# Design review: an antibody Fv against nucleoside 2-deoxyribosyltransferase

The target is nucleoside 2-deoxyribosyltransferase from a Nitrososphaerota archaeon.

Target sequence: MKKAYLSVPMIANRSLDRARLLAEVIEEAGYKLASPWVVGPIENPDPRVLNVFLRDRKGAESSDVLVADVSAPSTGVGMEIMAAYLAKKRVVLVAKKGSVVSRMLQHMDGRELIEFEDEESMARQLLTTLRRNAPK

Starting Fv, numbered sequentially along each chain: VH: QVQLVQSGAEVKKPGASVKVSCKASGYSFTQRQLNWVRQAPGQGLEWMGDIFMLDGVTQYDKKFQGRVTMTRDTSISTAYMELSRLRSDDTAVYYCARIPRPFEVYDQENVWGQGTTVTVSS VL: DIQMTQSPSFLSASVGDRVTITCRASQGIEKYLAWYQQKPEKAPKRLIYAASNLDSGVPSRFSGSGSGTEFTLTISSLQPEDFATYYCQQWYDSPLTFGQGTKLEIK

The predicted pose of the binder on its target:
């Protein structure tokens, strides 16, 4: 079963609607979401998670693809992208047109970048991207 | 509040086709999947397929492949299920349903239409 | 395809009884199991999602348990309105599949 790790800002600039749409597209494309907490409640973190860094790093490293919203800067998103990259996993980035995307991400080898004008065009492009095999 | 309202009962002869409509309200229709489930008299529930409203891509159970067509009209938030080459054993109540995906462990919308009775008789 | 097998297919019980219905999946489905109640000429109504979570407005006498391949619906004190047919349904993977149903009747 294919897994996808969805990486989105969880502290500042969190968009629950966007995260939910990205999750819907991921599962429509035939992946199971590896990071369901990104669409969950903010205010009551699961007390059974003793090490958030380890959970998130292992999720990113072990998934078949990482999908990240890089429309706004996020320390956690950047760390998860690097974990997937070093584990040689497919990395797909979505960024709203006009947002400032780190030059590190713009220059990262093998990343697939989707720039979108609106949520529906983001979802359509991500579906198309995830349904095809990764570029080499 | 989420609602699914289906078209009315139909009586058909064998060999004909039937098209059932399902009008949705109260949620982001284009960002959701919709399921079709049927139930023959005195029998259990049988999943027929689904459609993702964003791009209209469908998935059908193999027993209906080649006879079922699921479509949508996003301008009026309406889904359709058409079943062709009807047989007497297609007599059933047909439901459209919003059934959550696995990622929805925290936010659950499970909504069924009222059902559409289709009777196939000679 | 994931096959869902319910037991028993038919159950006769009295008001006030504790009843248990079981459901077995042909492969692991984690907790992606729902329980539905259906009354004659009505659409199914979901009672429980994710194996053990009670839907809004469902009486607390209903409870669900299990994960993986074995699941249980329990009604702790049967009421007259609980006589219906009950279905389990997996939502782990497509095709979505239902158990064959359990008809619960008044003794």
């Amino acid at each position: 079963m294919k897994k996808a790790y969805l990486s989105v800002p969880m502290i500042a600039n969190r968009s629950l609607d966007r995260a939910r749409l990205l999750a819907e597209v991921i599962e429509e494309a035939g992946y199971k979401l590896a990071s369901p907490w990104v669409v969950g409640p903010i205010e009551n973190p699961d007390p059974r998670v003793l090490n958030v860094f380890l959970r998130d790093r292992k999720g990113a490293e072990s998934s078949d693809v990482l999908v990240a919203d890089v429309s706004a800067p996020s320390t956690g998103v950047g760390m998860e992208i690097m974990a997937a990259y070093l584990a040689k996993k497919r990395v797909v980035l979505v960024a709203k047109k006009g947002s400032v995307v780190s030059r590190m991400l713009q220059h990262m080898d093998g990343r697939e970048l989707i720039e979108f004008e609106d949520e529906e065009s983001m979802a359509r492009q991500l579906l198309t991207t995830l349904r095809r095999n990764a570029p080499k | 509040q989420v609602q699914l309202v289906q078209s009315g009962a139909e009586v058909k002869k064998p060999g004909a086709s039937v098209k059932v409509s399902c009008k949705a309200s109260g949620y982001s229709f284009t960002q959701r999947q919709l399921n079709w489930v049927r139930q023959a008299p005195g029998q259990g529930l049988e999943w027929m397929g689904d459609i993702f409203m964003l791009d209209g891509v469908t998935q059908y159970d193999k027993k209906f492949q080649g006879r079922v067509t699921m479509t949508r009209d996003t301008s009026i938030s309406t889904a359709y299920m058409e079943l062709s080459r009807l047989r007497s054993d297609d007599t059933a109540v047909y439901y459209c349903a919003r059934i959550p995906r696995p990622f929805e462990v925290y936010d659950q919308e499970n909504v069924w239409g009222q059902g559409t009775t289709v009777t196939v008789s000679s | 395809d994931i096959q869902m097998t319910q037991s028993p297919s038919f159950l006769s019980a009295s008001v006030g009884d504790r009843v248990t219905i079981t459901c077995r999946a042909s492969q692991g489905i984690e907790k992606y199991l729902a329980w539905y109640q259906q009354k004659p000429e009505k659409a199914p109504k979901r009672l429980i999602y994710a194996a053990s979570n009670l839907d809004s407005g469902v009486p607390s006498r209903f409870s669900g348990s299990g994960s993986g391949t074995e699941f249980t619906l329990t009604i702790s004190s049967l009421q007259p309105e609980d006589f219906a047919t009950y279905y389990c349904q997996q939502w782990y993977d497509s095709p979505l599949t239902f158990g064959q149903g359990t008809k619960l009747e008044i003794k």

All structures and outcomes here come from computation, and none has been measured in an experiment.

## 1. VH Gln33 to Asn

Editing VH Gln33 to Asn improves predicted binding. The glutamine, in CDR-H1, grazes target Glu24 and Glu28, while the shorter asparagine just reaches Glu24. Elsewhere, VH Arg32 and VH Phe103 lose their packing against target Arg20, and VH Tyr106 leaves target Pro36. These losses do not explain the gain, though a smaller amide may fit more easily beside the target helix. This design becomes the running best.

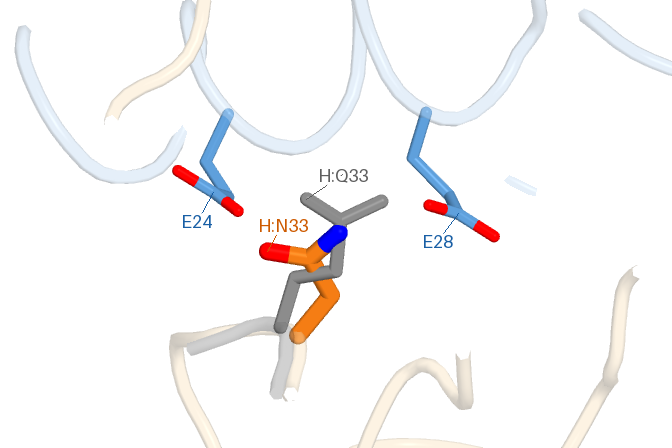
VH Gln33 (gray) to Asn (orange), with target Glu24 and Glu28 in blue. Here and below, any dashes link polar atoms that lie close in one sampled model; the text follows the consensus of the predictions, so the two can differ.

## 2. VH Phe52 to Ile

With VH Phe52 changed to Ile, predicted affinity is much lower. The phenylalanine, in CDR-H2, rests against target Glu24, Glu28 and Leu127. The isoleucine design cannot be placed reliably on the target, so its contacts are unknown. Both side chains are hydrophobic, which suggests that the ring's reach and flat face matter too. VH Phe52 stays.

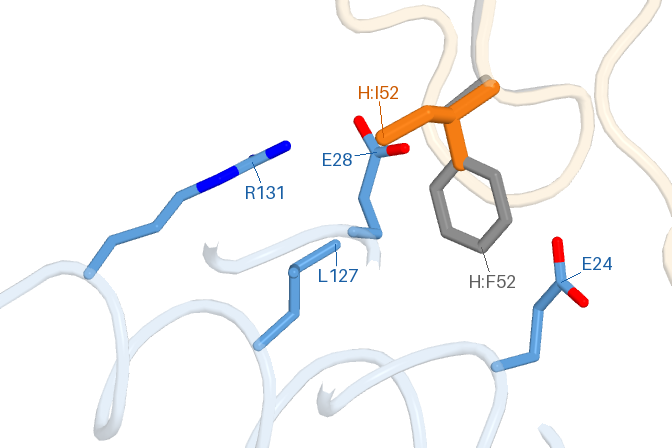
VH Phe52 to Ile, overlaid on the earlier pose, with target Glu24, Glu28, Leu127 and Arg131.

## 3. VH Asn33 to His

VH Asn33 to His gives a far poorer predicted binder. Asparagine only brushes target Glu24, and with histidine no dependable complex emerges. Losing so light a contact seems too little to explain the drop. More plausibly, space here is tight and a rigid ring crowds its neighbours, consistent with asparagine also outranking glutamine. The running best keeps VH Asn33.

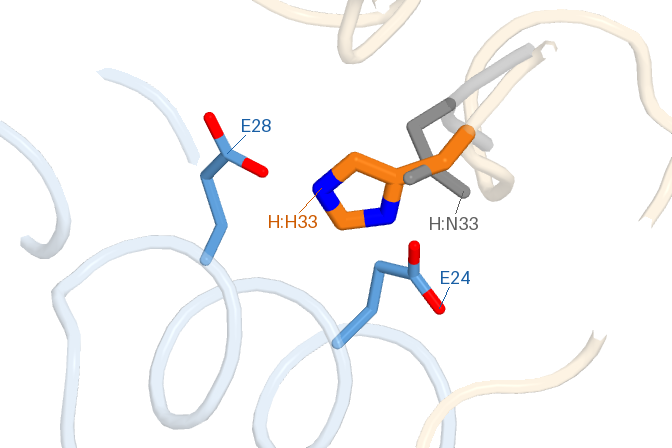
VH Asn33 to His, overlaid on the earlier pose, with target Glu24 and Glu28.

## 4. VH Asp55 to Ile

Changing VH Asp55 to Ile is predicted to strengthen binding. The aspartate, in CDR-H2, forms a salt bridge with target Arg131. Isoleucine gives that up to lie against target Glu120, Ala123 and Arg124, with a backbone hydrogen bond to Arg124.

The rest of the loop adjusts. VH Leu54 trades target Ala123 for Leu21, VH Val57 gains target Glu28, and VH Phe52 loses target Glu28 and Leu127. VH Asp50 also comes near the like charge of target Glu28. Covering the alanine and the hydrocarbon stems of its charged neighbours appears to outweigh these costs, perhaps because an exposed salt bridge competes with water. The edit is carried forward.

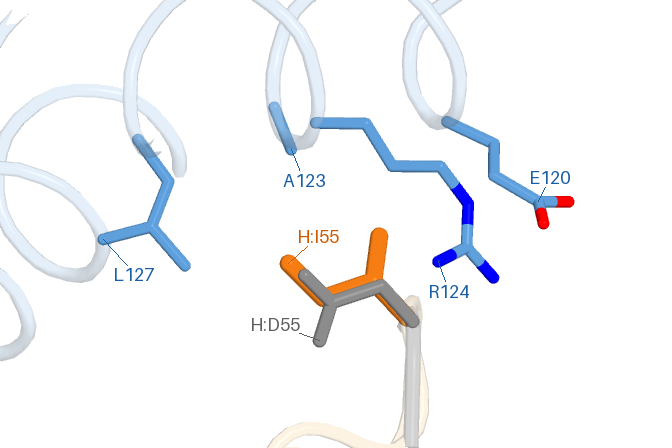
VH Asp55 to Ile, with the old binder overlaid on the new pose, beside target Glu120, Ala123, Arg124 and Leu127.

## 5. VL Ser94 to Lys

After the edit of VL Ser94 to Lys, predicted affinity is higher. The serine, in CDR-L3, has no consistent partner on the target, whereas the long, positive lysine forms a salt bridge with target Glu28. That glutamate also regains VH Phe52 and accepts a hydrogen bond from VH Gln59. VL Glu30 pairs with target Lys32, and VH Glu104 is no longer close to the like charge of target Glu24.

Two hydrogen bonds involving backbone atoms disappear, between VH Arg101 and target Glu27 and between VL Tyr92 and target Lys32. The likeliest source of the gain is the added positive charge beside an acidic helix. This design is the new running best.

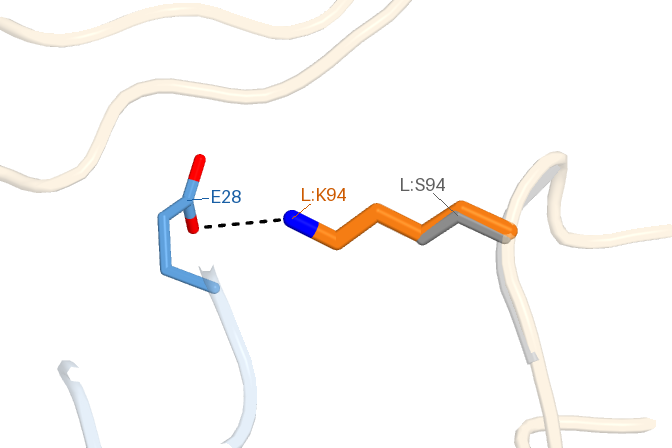
VL Ser94 to Lys, with target Glu28.

## 6. VH Pro102 to Ser

VH Pro102 to Ser reduces predicted binding. The proline, in CDR-H3, sits against target Glu27. Serine hydrogen-bonds to that residue and touches target Lys32, but VH Phe103 loses its backbone hydrogen bond to target Glu27. VH Phe52 also parts from target Glu28, and VH Glu104 again approaches target Glu24. Proline restricts the backbone and may hold the loop in a shape worth more than the new polar contact. It is retained.

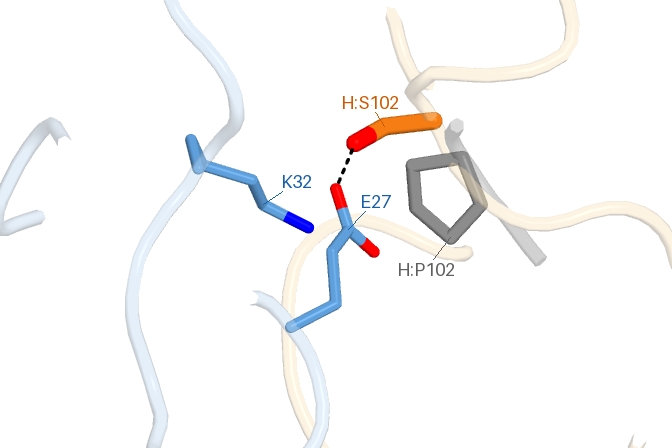
VH Pro102 to Ser, with target Glu27 and Lys32.

## 7. VH Phe52 to Tyr

The design carrying VH Phe52 to Tyr is inferior by the score. In the running best, phenylalanine contacts target Leu21, Glu24, Val25 and Glu28. Tyrosine keeps the glutamates but loses the hydrophobic residues, and VH Gln59 loses its hydrogen bond to target Glu28. A new contact between VL Tyr32 and target Lys32 does not compensate. A hydroxyl is costly to bury without a partner and probably displaces the ring, so phenylalanine stays.

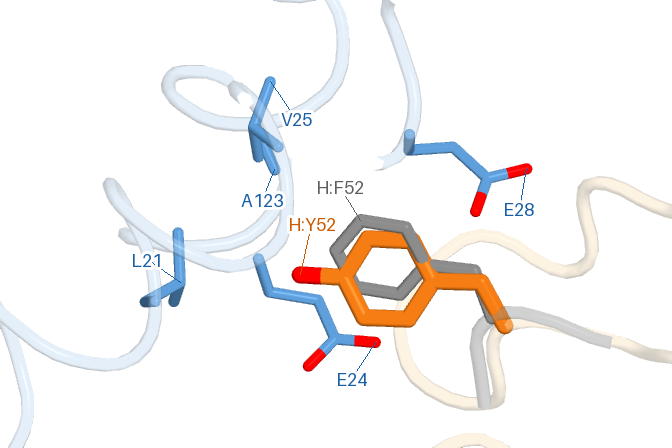
VH Phe52 to Tyr, with target Leu21, Glu24, Val25, Glu28 and Ala123.

## 8. VH Phe52 to Asn

Editing VH Phe52 to Asn is predicted to weaken binding sharply. The ring's broad contact with target Leu21, Glu24, Val25 and Glu28 shrinks to a glancing touch on Glu24. A small polar amide presumably leaves this patch uncovered. Together with isoleucine and tyrosine, it points to a need for a large, nonpolar ring. The edit is dropped.

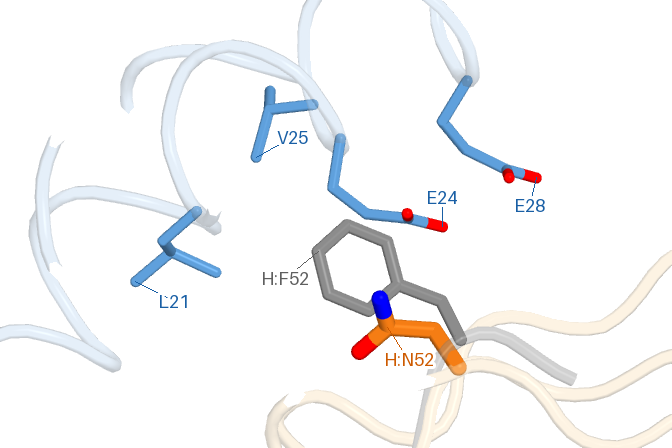
VH Phe52 to Asn, with target Leu21, Glu24, Val25 and Glu28.

## 9. VH Ser28 to Thr

VH Ser28 to Thr leaves predicted binding essentially unchanged. Neither residue at this CDR-H1 position engages the target consistently, so the extra methyl group likely has nothing to cover. VH Ile55 loses target Ala123 and VH Arg98 moves away from target Arg20, with no evident net effect. The running best keeps serine.

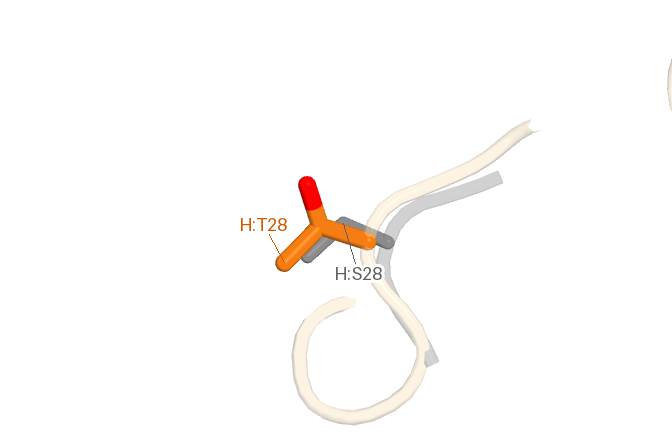
VH Ser28 to Thr, with no target residue near enough to draw.

## 10. VH Arg101 to Trp

Predicted affinity is far lower when VH Arg101 is changed to Trp. The arginine, in CDR-H3, forms salt bridges with target Glu24 and Glu28 and leans on Glu27. Tryptophan keeps only the last contact, while VH Val57 loses target Glu28 and VH Pro102 loses target Glu27. New hydrogen bonds, including one from VH Asn33 to target Glu28, do not make up the difference. Bulk apparently cannot replace positive charge in this acidic cluster, and arginine remains.

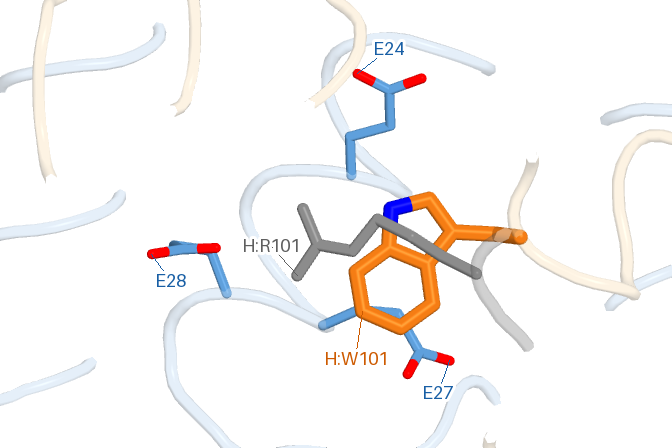
VH Arg101 to Trp, with target Glu24, Glu27 and Glu28.

## 11. VH Pro102 to Asn

VH Pro102 to Asn yields a poorer predicted binder. Asparagine preserves the contact with target Glu27 and adds a backbone hydrogen bond to it. As with serine, however, VH Phe52 loses target Glu28 and VH Glu104 nears the like charge of target Glu24. The repeated pattern supports the inference that proline helps by shaping the loop. The running best stands.

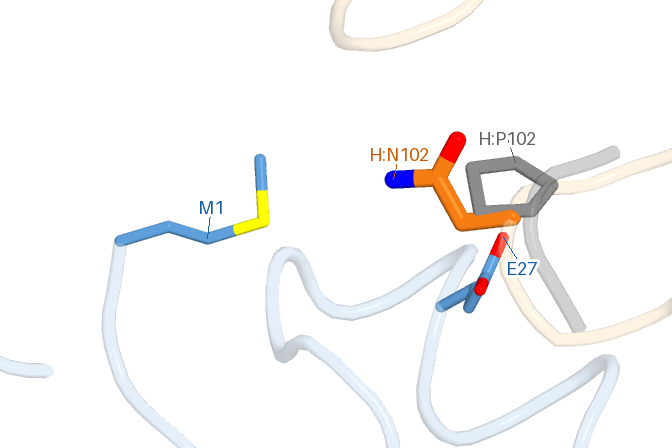
VH Pro102 to Asn, with target Met1 and Glu27.

## 12. VH Ile55 to Gln

With VH Ile55 edited to Gln, predicted binding is greatly reduced. Isoleucine covers target Glu120, Ala123 and Arg124, but the glutamine design's placement is too uncertain for its contacts to be read. Since aspartate also ranks below isoleucine, this spot seems to prefer a nonpolar side chain despite the surrounding charges. Isoleucine is kept.

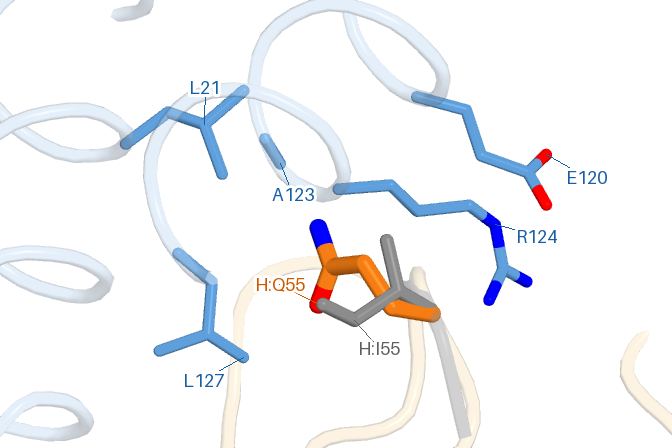
VH Ile55 to Gln, overlaid on the earlier pose, with target Leu21, Glu120, Ala123, Arg124 and Leu127.

## 13. VH Tyr106 to Arg

Changing VH Tyr106 to Arg is predicted to weaken binding. The tyrosine, in CDR-H3, lies across target Val39, Gly40 and Pro41, while arginine only skims Pro41. Target Glu28 loses its packing with VH Phe52 and its hydrogen bond from VH Gln59. Target Lys32 loses its salt bridge with VL Glu30, though it regains a hydrogen bond with VL Tyr92. The uncharged stretch around target Gly40 probably suits a flat ring better than a flexible cation, and tyrosine stays.

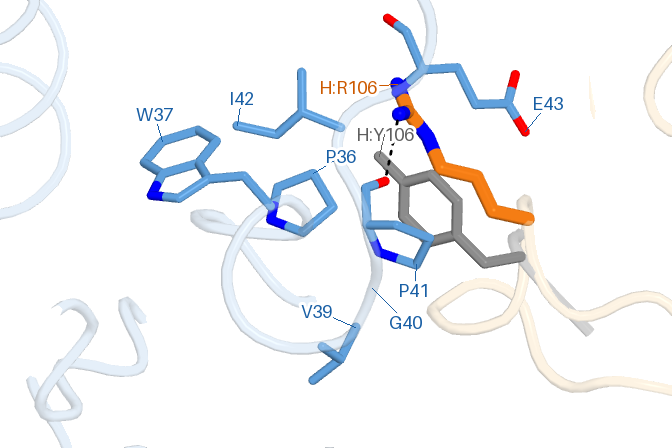
VH Tyr106 to Arg, with target residues including Pro36, Trp37, Val39, Gly40 and Pro41.

## 14. VL Tyr92 to Phe

For VL Tyr92 to Phe, predicted binding is about the same. Either ring at this CDR-L3 position rests against target Met1, suggesting that the hydroxyl contributes little. The edit is not carried forward.

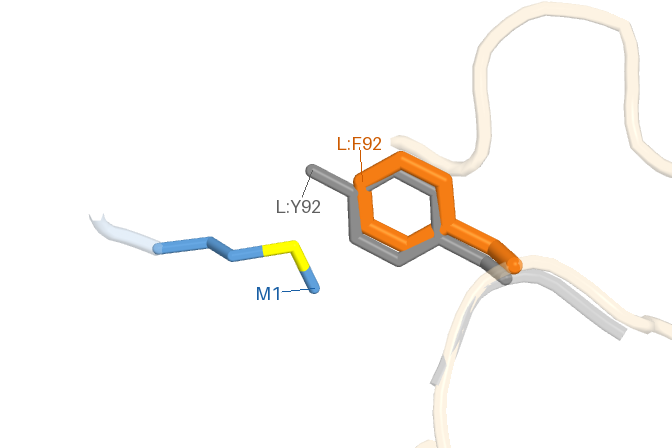
VL Tyr92 to Phe, with target Met1.

## The overall best design

Design 5 is the best of the series. It combines VH Gln33 to Asn, VH Asp55 to Ile and VL Ser94 to Lys. It is a far better predicted binder than the starting Fv, and its interface is modelled with confidence.

Final Fv: VH: QVQLVQSGAEVKKPGASVKVSCKASGYSFTQRNLNWVRQAPGQGLEWMGDIFMLIGVTQYDKKFQGRVTMTRDTSISTAYMELSRLRSDDTAVYYCARIPRPFEVYDQENVWGQGTTVTVSS VL: DIQMTQSPSFLSASVGDRVTITCRASQGIEKYLAWYQQKPEKAPKRLIYAASNLDSGVPSRFSGSGSGTEFTLTISSLQPEDFATYYCQQWYDKPLTFGQGTKLEIK

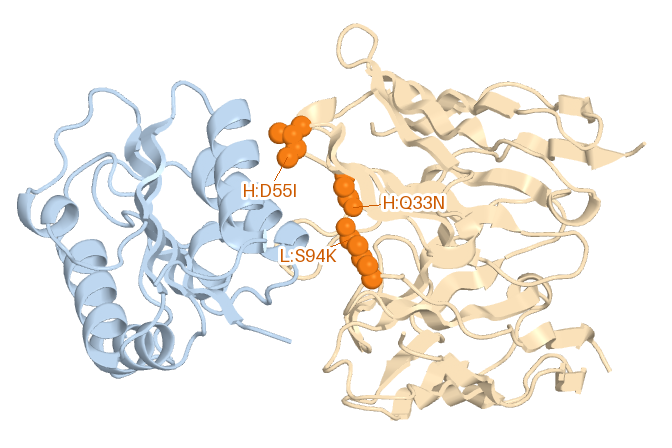
The whole final complex, with the target in pale blue, the binder in pale orange and side chains that differ from the start as orange spheres.

## What this target wants from a binder

The predictions favor positive charge facing target Glu24 and Glu28, supplied by VH Arg101 and, at Glu28, by VL Lys94. They also favor nonpolar cover nearby: phenylalanine at VH 52 against target Leu21 and Val25, and isoleucine at VH 55 around target Ala123. Tyrosine at VH 106 suits target Val39 to Pro41. Proline at VH 102 and the compact asparagine at VH 33 are preferred, probably for loop shape and fit.

The largest predicted losses come from removing the ring at VH 52, or from placing tryptophan at VH 101, glutamine at VH 55 or histidine at VH 33. Tyrosine at VH 52, arginine at VH 106 and serine or asparagine at VH 102 are also disfavored, even where the new residue makes a hydrogen bond. The conservative edits at VH 28 and VL 92 make little predicted difference.